User: How does an antibody grip a surface where long, positively charged side chains lie among small hydrophobic patches? That is the problem on this bacterial YcgL domain-containing protein.

Target: MQIDIYKSTKNGNKYLSVPVGTKVTELNLPEDIDPDILTLSPFKTRVKLDPNKPRVALDQEDVIRQIEKNGYAVHAAKIEITIGAGSSPRK

Starting antibody Fv: VH: EVQLQQSGAELVRPGASVKLSCTTSGFIFSEAEMHWVKQRPEQGLEWIGRLDVYDDDTKYDPKFQGKATITVDTSSNTAYLHLSSLTSEDTAVYYCDGEPDLSDLEYWGPGTSVTVSS VL: DIVMTQSPSSLTVTTGEKVTMTCKSSQSLDYKGVNPDELTWYQQKPGQSPKLLIYWASTRYSGVPDRFTGSGSGTDFTLSISGVQAEDLAVYYCQNSGEDQHTFGAGTKLELK

Predicted complex (target, then binder):
Amino acid sequence: MQIDIYKSTKNGNKYLSVPVGTKVTELNLPEDIDPDILTLSPFKTRVKLDPNKPRVALDQEDVIRQIEKNGYAVHAAKIEITIGAGSSPRK
Amino acid sequence: EVQLQQSGAELVRPGASVKLSCTTSGFIFSEAEMHWVKQRPEQGLEWIGRLDVYDDDTKYDPKFQGKATITVDTSSNTAYLHLSSLTSEDTAVYYCDGEPDLSDLEYWGPGTSVTVSS
Amino acid sequence: DIVMTQSPSSLTVTTGEKVTMTCKSSQSLDYKGVNPDELTWYQQKPGQSPKLLIYWASTRYSGVPDRFTGSGSGTDFTLSISGVQAEDLAVYYCQNSGEDQHTFGAGTKLELK
């Protein structure tokens, strides 16, 4: 699966991901959607997702599930899991 | 702190091969995208190619097909550029450029000078 | 193959002036109509590695001063520097940042008088 990722202009830790080439302006978002994802800038294109090959930067299984269910995924970056040798994320 | 360290200057004969290295620290290399760029003396930048470390996918400029090969060693966080059948046209500075996975960030190495001389 | 054509090849200006340089691609850089275009600008100062200035045609990289402005779409792109400063002496390169080829333009050299 390949996706395009958009970043919220209001909160840089929030993202909207869609299948490659989807026009975000044409999505039927629910009325109660997180308002921070209504203003977006492009972030990354043609990102390859493989559920059998995890990423540190992104929860791919969750993103894939949301896209298969809804046609889009709302998520945050997964950035602190491997910082520091042998220690838990610090937050 | 992010660092890219490139191997030292090379003096090589025509027809030889050379393998340049770019060792990274301060970002997750196993999911990064590594690019190589050529710059001949007093000339512009030429993109050679890139390797996506996540899936080992490579892309090259057609001018460098058969000339350049990009590889990585994830155990040492190092990208390599192999140049074969060297000629005087290969005399240049070679830069590595690292893009951490899913970030706006980009980091350039200091460059490696290669001189091909008879 | 996409050819990136920059003009002019060089500029000589005084500090405080506005400069404008252009980059034209041989093919549209539009990504499936979902904009903005995948066009990148780099700055290379003498004796240094290139530095990212602008990506997505108009987005400034972290730490890039507001005097640098990228604009344009499709095949025609512009980099402007308002109020040029001494530290802006460099060669400026545009690059197609699309999927298949990341072709650089030949560069525009900025010099101060």
């Amino acid at each position: 699966m390949q996706i395009d990722i958009y970043k919220s202009t209001k909160n840089g830790n929030k993202y909207l991901s869609v299948p490659v080439g989807t026009k975000v302006t044409e999505l039927n978002l629910p009325e109660d959607i997180d308002p921070d994802i209504l203003t977006l800038s492009p972030f990354k294109t043609r990102v390859k997702l493989d559920p059998n090959k995890p990423r540190v930067a992104l929860d791919q299984e969750d993103v894939i599930r949301q896209i298969e269910k809804n046609g889009y995924a709302v998520h945050a970056a997964k950035i602190e899991i491997t910082i520091g040798a042998g220690s838990s994320p610090r937050k | 702190e992010v660092q890219l360290q490139q191997s030292g200057a090379e003096l090589v004969r025509p027809g030889a091969s050379v393998k340049l290295s770019c060792t990274t620290s301060g970002f997750i290399f196993s999911e990064a995208e590594m690019h190589w760029v050529k710059q001949r003396p007093e000339q512009g930048l030429e993109w050679i190619g890139r390797l996506d470390v996540y899936d080992d996918d490579t892309k090259y400029d057609p001018k460098f097909q058969g000339k350049a090969t990009i590889t990585v060693d994830t155990s040492s966080n190092t990208a390599y550029l192999h140049l074969s059948s060297l000629t005087s046209e290969d005399t240049a500075v070679y830069y590595c450029d690292g893009e951490p996975d899913l970030s706006d960030l980009e980091y350039w190495g200091p460059g490696t000078s290669v001189t091909v001389s008879s | 193959d996409i050819v990136m054509t920059q003009s002019p090849s060089s500029l000589t200006v005084t500090t405080g002036e506005k400069v404008t340089m252009t980059c034209k691609s041989s093919q549209s850089l539009d990504y499936k109509g979902v904009n903005p275009d995948e066009l990148t600008w780099y700055q290379q100062k003498p004796g240094q590695s290139p530095k990212l200035l602008i990506y997505w045609a108009s987005t400034r990289y972290s730490g890039v001063p507001d005097r640098f402005t990228g604009s344009g779409s499709g095949t025609d792109f512009t980099l402007s520097i308002s109020g040029v400063q001494a530290e802006d002496l460099a060669v400026y390169y545009c690059q197609n940042s699309g999927e298949d080829q990341h072709t650089f333009g030949a560069g525009t050299k900025l010099e101060l008088k």

Expert: Acidic groups can pair with the charges, while nonpolar groups can cover the patches. H: and L: mark the antibody's heavy and light chains, target residues have no prefix, and numbering is sequential along each chain. All structures and binding effects here are computed, with no experimental test. Each variant is compared with the reference, the best design so far.

User: What does L:E38D do in CDR-L1?

Expert: It is predicted to weaken binding. The glutamate hydrogen-bonds to T45 and forms a salt bridge with R46, both on a target strand. Aspartate holds no steady contact, probably because it is one carbon shorter. H:E31 also loses its hydrogen bond to the A57 backbone.

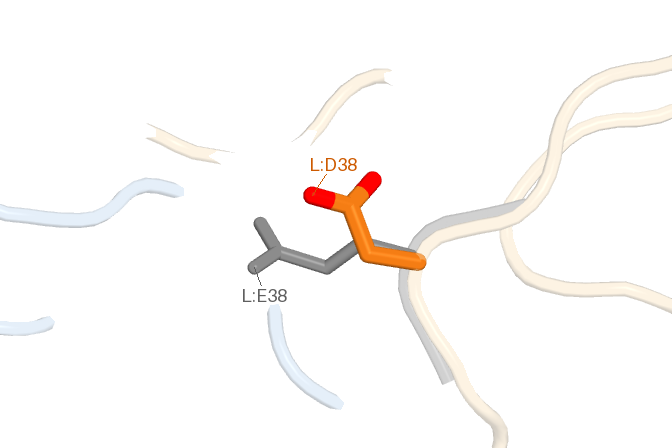
L:E38D, with the old binder overlaid on the new pose; close-ups show old side chains gray, new ones orange and target residues blue, though none of the target is near enough here. The close-ups each come from a single predicted structure, whose polar contacts are dashed; only those that persist from model to model count as bonds in the text.

User: And L:P36L, in the same loop?

Expert: The predicted effect is positive, so this variant becomes the reference. Proline packs against P42, and leucine touches Y6 as well. Elsewhere, K48 gains a salt bridge with H:D52 and packing with H:Y54, though it also nears the like-charged H:R50. The benefit could come from packing or from releasing proline's backbone constraint.

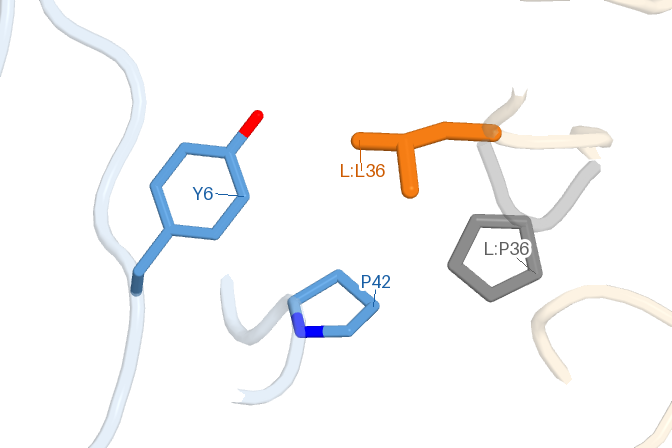
L:P36L beside Y6 and P42.

User: How does H:I28L fare in CDR-H1?

Expert: It scores about level with the reference. Both isomers rest against V56 in a target loop, suggesting that branching matters little here. H:D101 loses contact with A57.

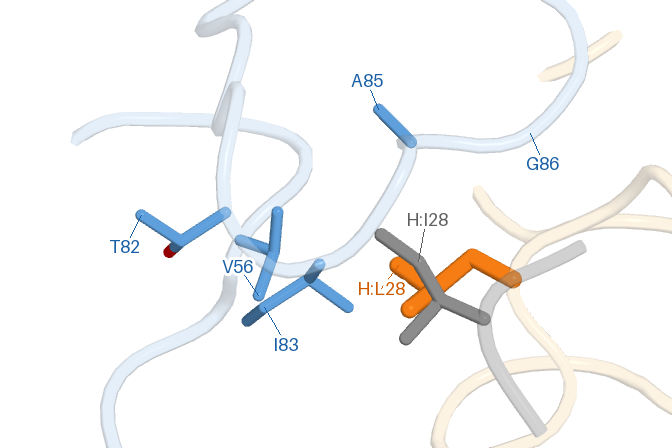
H:I28L with V56, T82 and I83.

User: What about H:I28T?

Expert: The predicted effect is neutral. Threonine, though smaller and more polar, still packs against V56.

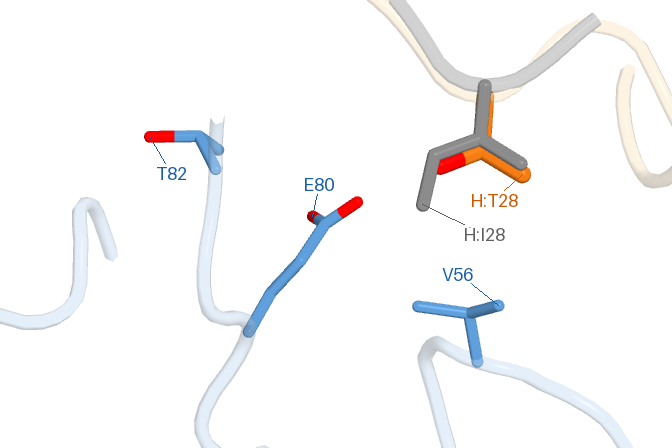
H:I28T with V56, E80 and T82.

User: What happens with H:D104Y in CDR-H3?

Expert: Predicted binding hardly changes. Aspartate pairs with K7 and packs against F43, whereas tyrosine only grazes F43 and K44. Hydrogen bonds from H:Y54 to Q60 and H:S103 to K44 also go. A new H:E31 salt bridge with R55 and an L:W56 hydrogen bond to the F43 backbone may compensate.

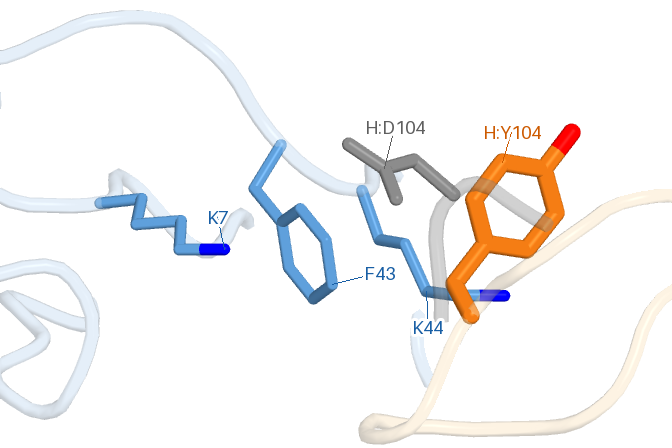
H:D104Y near K7, F43 and K44.

User: And H:S103T next door?

Expert: It is predicted to be harmless, without a gain. Both residues hydrogen-bond to K44 through their own backbone, which an added methyl group need not disturb. H:D101 loses its packing against A57.

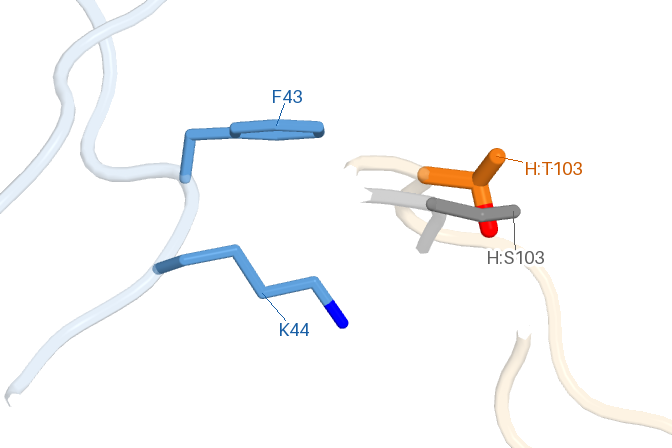
H:S103T beside F43 and K44.

User: What does L:G33P do to CDR-L1?

Expert: The variant roughly ties with the reference. Glycine skims K23, while proline packs against G21. L:V34 gains contact with P42, but L:K32 leaves V20 and G21, and H:D101 leaves A57, so gains and losses may cancel.

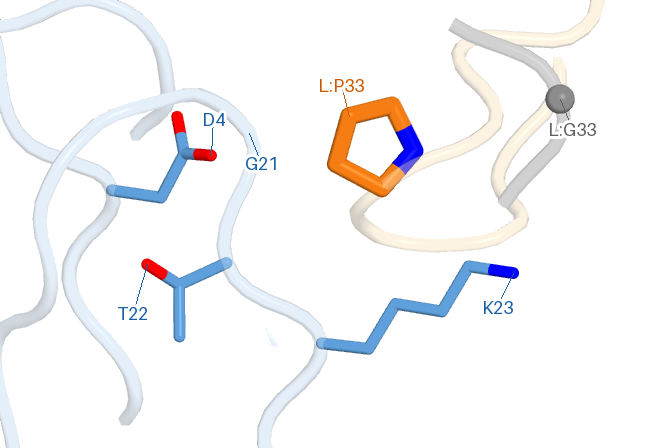
L:G33P near G21, T22 and K23, with the old binder overlaid on the new pose.

User: How about H:Y54M in CDR-H2?

Expert: Its predicted effect is negligible. Tyrosine packs against K48, D50, K53 and R55, and hydrogen-bonds to Q60 and the backbones of D50 and K53. Methionine keeps only the K53 and R55 packing. H:D55 gains a salt bridge with K53, while H:D52 loses its bridge to K48 and H:R50 moves away from that lysine. Relief of that repulsion and the new bridge might offset the losses.

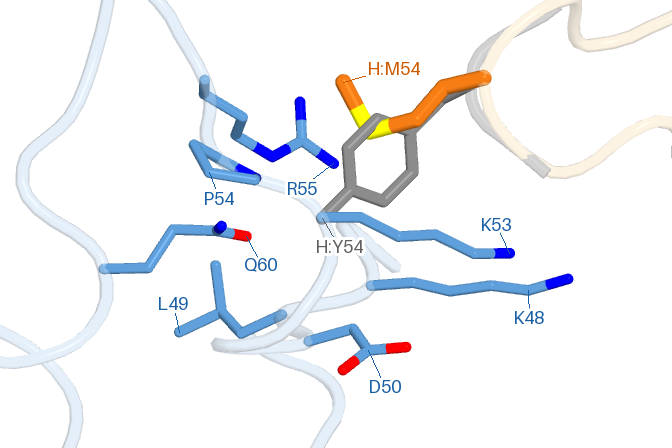
H:Y54M among K48, D50, K53, R55 and Q60.

User: And H:D55G?

Expert: No real change in binding is predicted. Aspartate packs against K48 and forms a salt bridge with it, while glycine hardly reaches it. Nearby H:D52 and H:D57 may supply enough negative charge.

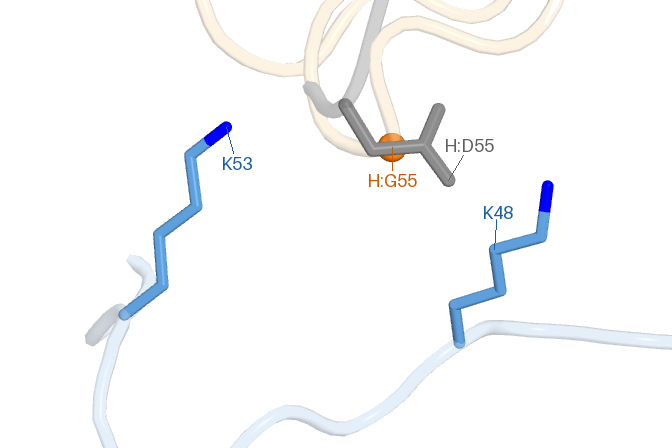
H:D55G near K48 and K53.

User: What follows from L:Y31T in CDR-L1?

Expert: This variant is inferior by the score. Tyrosine hydrogen-bonds to D4 and lies against D4, T45 and R46, whereas threonine merely brushes R46. The pose shifts, and K48 loses its contacts with H:D52 and H:Y54. The long aromatic side chain probably helps seat the antibody across these strands.

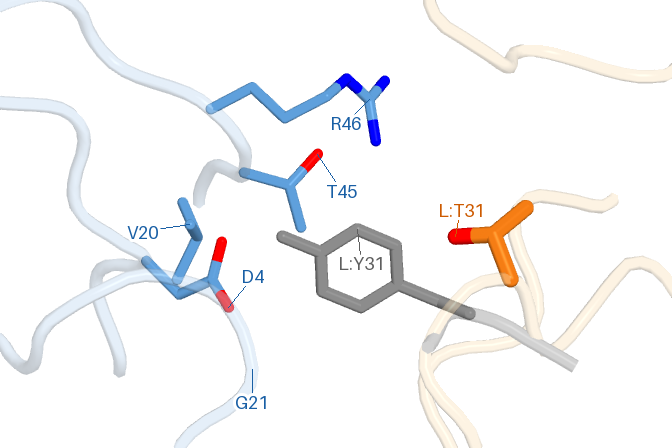
L:Y31T with D4, T45 and R46.

User: What about L:E99D in CDR-L3?

Expert: It is predicted to be harmless. Either acid packs against R46 without a salt bridge, which may explain why shortening is tolerated here, unlike at L:E38. H:Y54 loses its packing against D50.

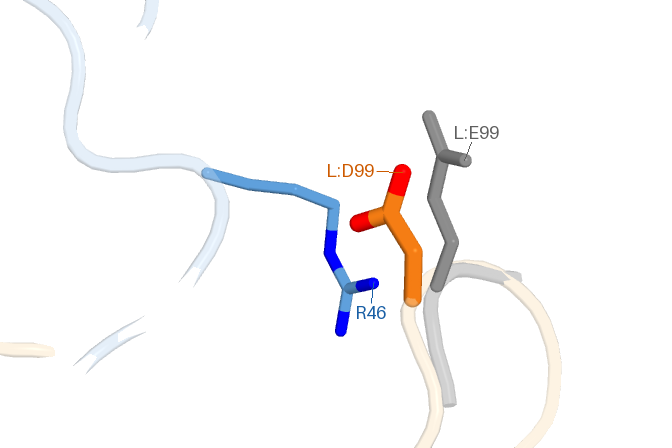
L:E99D beside R46.

User: And L:G98D?

Expert: The predicted effect is neutral. Aspartate, like glycine, only grazes R46. Placing an acid near arginine does not guarantee a salt bridge.

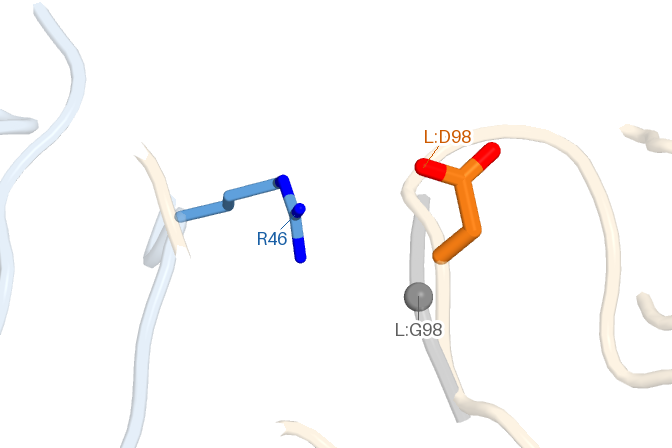
L:G98D beside R46.

User: How does H:D104T compare?

Expert: It comes out about even. Threonine keeps the F43 packing but gives up the K7 salt bridge, and H:D101 loses contact with A57. Together with the tyrosine variant, this suggests that the K7 bridge is dispensable.

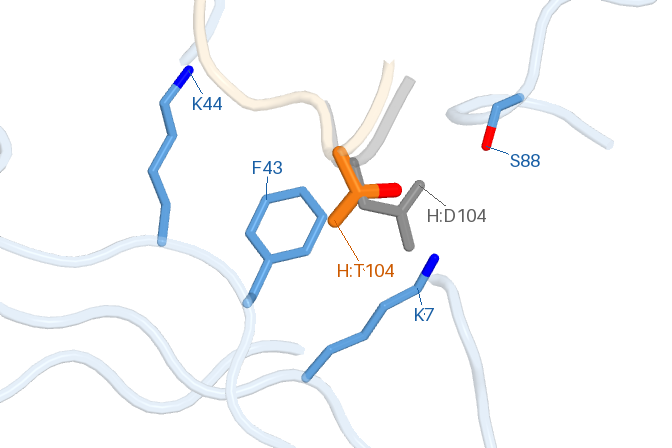
H:D104T near K7, F43 and K44.

User: What does H:Y54E do?

Expert: Predicted binding stays much the same. Glutamate trades tyrosine's broad contacts for packing and a salt bridge with K53. H:E31 loses its packing against V56, and both H:R50 and H:D55 draw back from K48. Tyrosine, methionine and glutamate all touch K53, which may be enough at this position.

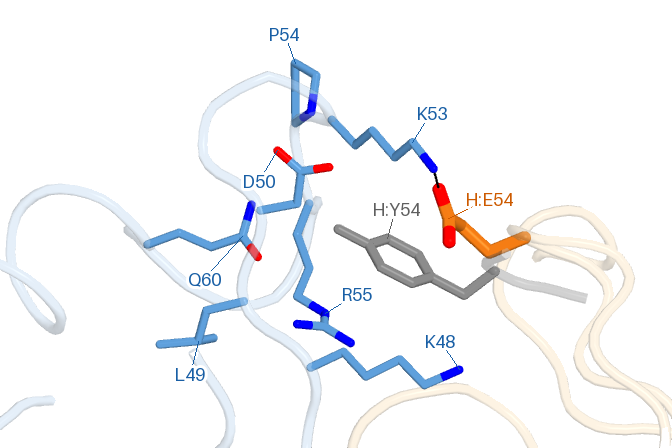
H:Y54E among K48, K53, R55 and Q60.

User: And L:L36A?

Expert: It is predicted to strengthen binding and becomes the reference. Alanine keeps leucine's P42 contact and drops Y6, while L:W56 in CDR-L2 gains packing against F43 and a hydrogen bond to its backbone. The K48 contacts that arrived with leucine disappear, so neither they nor Y6 seem essential. Perhaps both replacements relieve proline's constraint, and alanine also lets L:W56 settle closer.

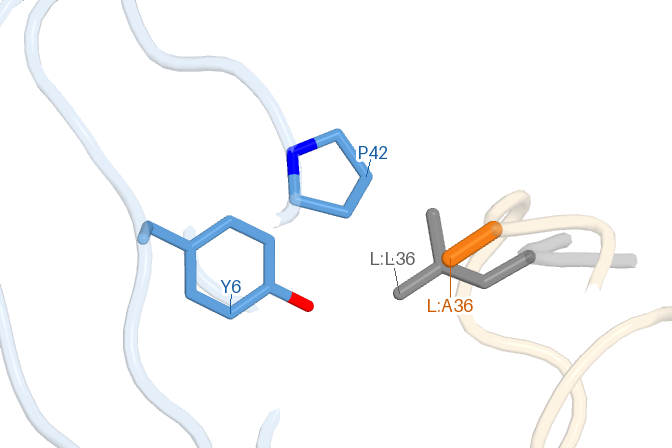
L:L36A beside Y6 and P42.

User: What happens with H:S103D?

Expert: The predicted effect is roughly neutral, although the pose shifts. The backbone hydrogen bond to K44 gives way to glancing contacts with K7, Y15, F43, A77 and I79. H:D104 loses K7 and F43, and H:Y54 loses Q60, while H:D52 and H:Y54 regain K48. The contacts do not clearly explain the tie.

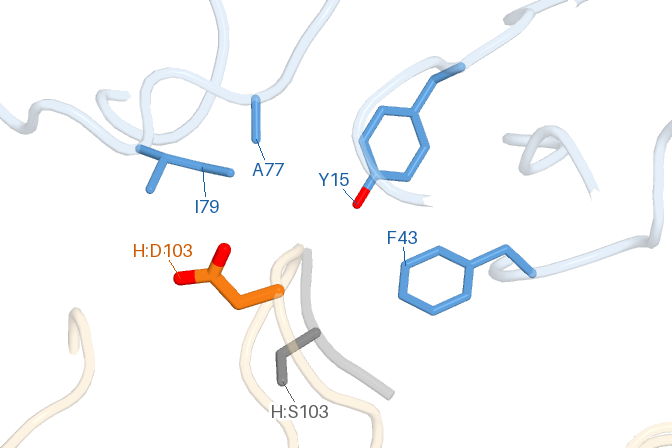
H:S103D near Y15, F43, A77 and I79.

User: And H:I28Y?

Expert: It is level with the reference by the score. Tyrosine packs against V56 as isoleucine does, with no apparent return on its extra bulk.

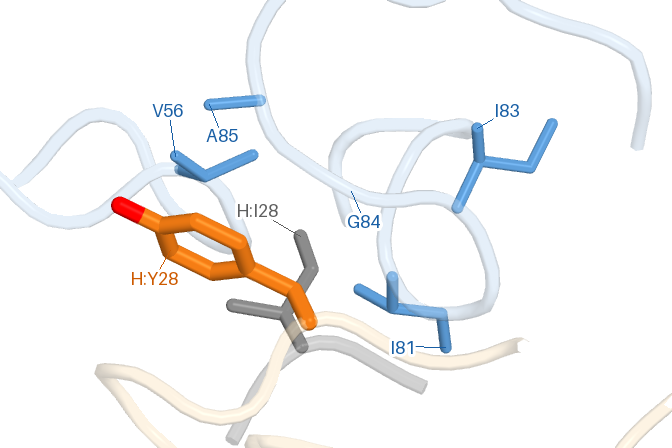
H:I28Y with V56, I81 and I83.

User: Which design is best overall, and what does this target want?

Expert: The best is the L:L36A variant, which differs from the start only by L:P36A. It is superior by the score, and its interface is modelled with moderate confidence.

Final design: VH: EVQLQQSGAELVRPGASVKLSCTTSGFIFSEAEMHWVKQRPEQGLEWIGRLDVYDDDTKYDPKFQGKATITVDTSSNTAYLHLSSLTSEDTAVYYCDGEPDLSDLEYWGPGTSVTVSS VL: DIVMTQSPSSLTVTTGEKVTMTCKSSQSLDYKGVNADELTWYQQKPGQSPKLLIYWASTRYSGVPDRFTGSGSGTDFTLSISGVQAEDLAVYYCQNSGEDQHTFGAGTKLELK

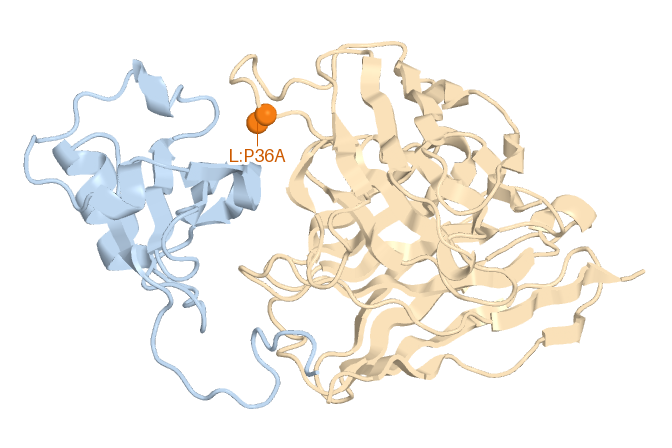
The final complex, with the target pale blue, the binder pale orange and the changed side chain as orange spheres.

The predictions favor a close fit between CDR-L1 and the target's strands. L:Y31 offers a long aromatic side chain that hydrogen-bonds to D4 and covers T45 and R46, and L:E38 offers an acid long enough to reach T45 and R46. Shortening these to threonine and aspartate, respectively, is what to avoid. Beside P42, L:36 does best with small, nonpolar alanine, followed by leucine and then proline.

L:W56 against P42 and F43, H:L102 against I5, A57 and L58, and H:D101 paired with R55 also form the modelled interface, but no variant tests their importance. H:28, H:54, H:55, H:103 and H:104 tolerate the replacements tried without improving. Despite the target's many positive charges, the predictions favor keeping a well-placed acid at L:38 and show no gain from adding one at L:98, H:54 or H:103.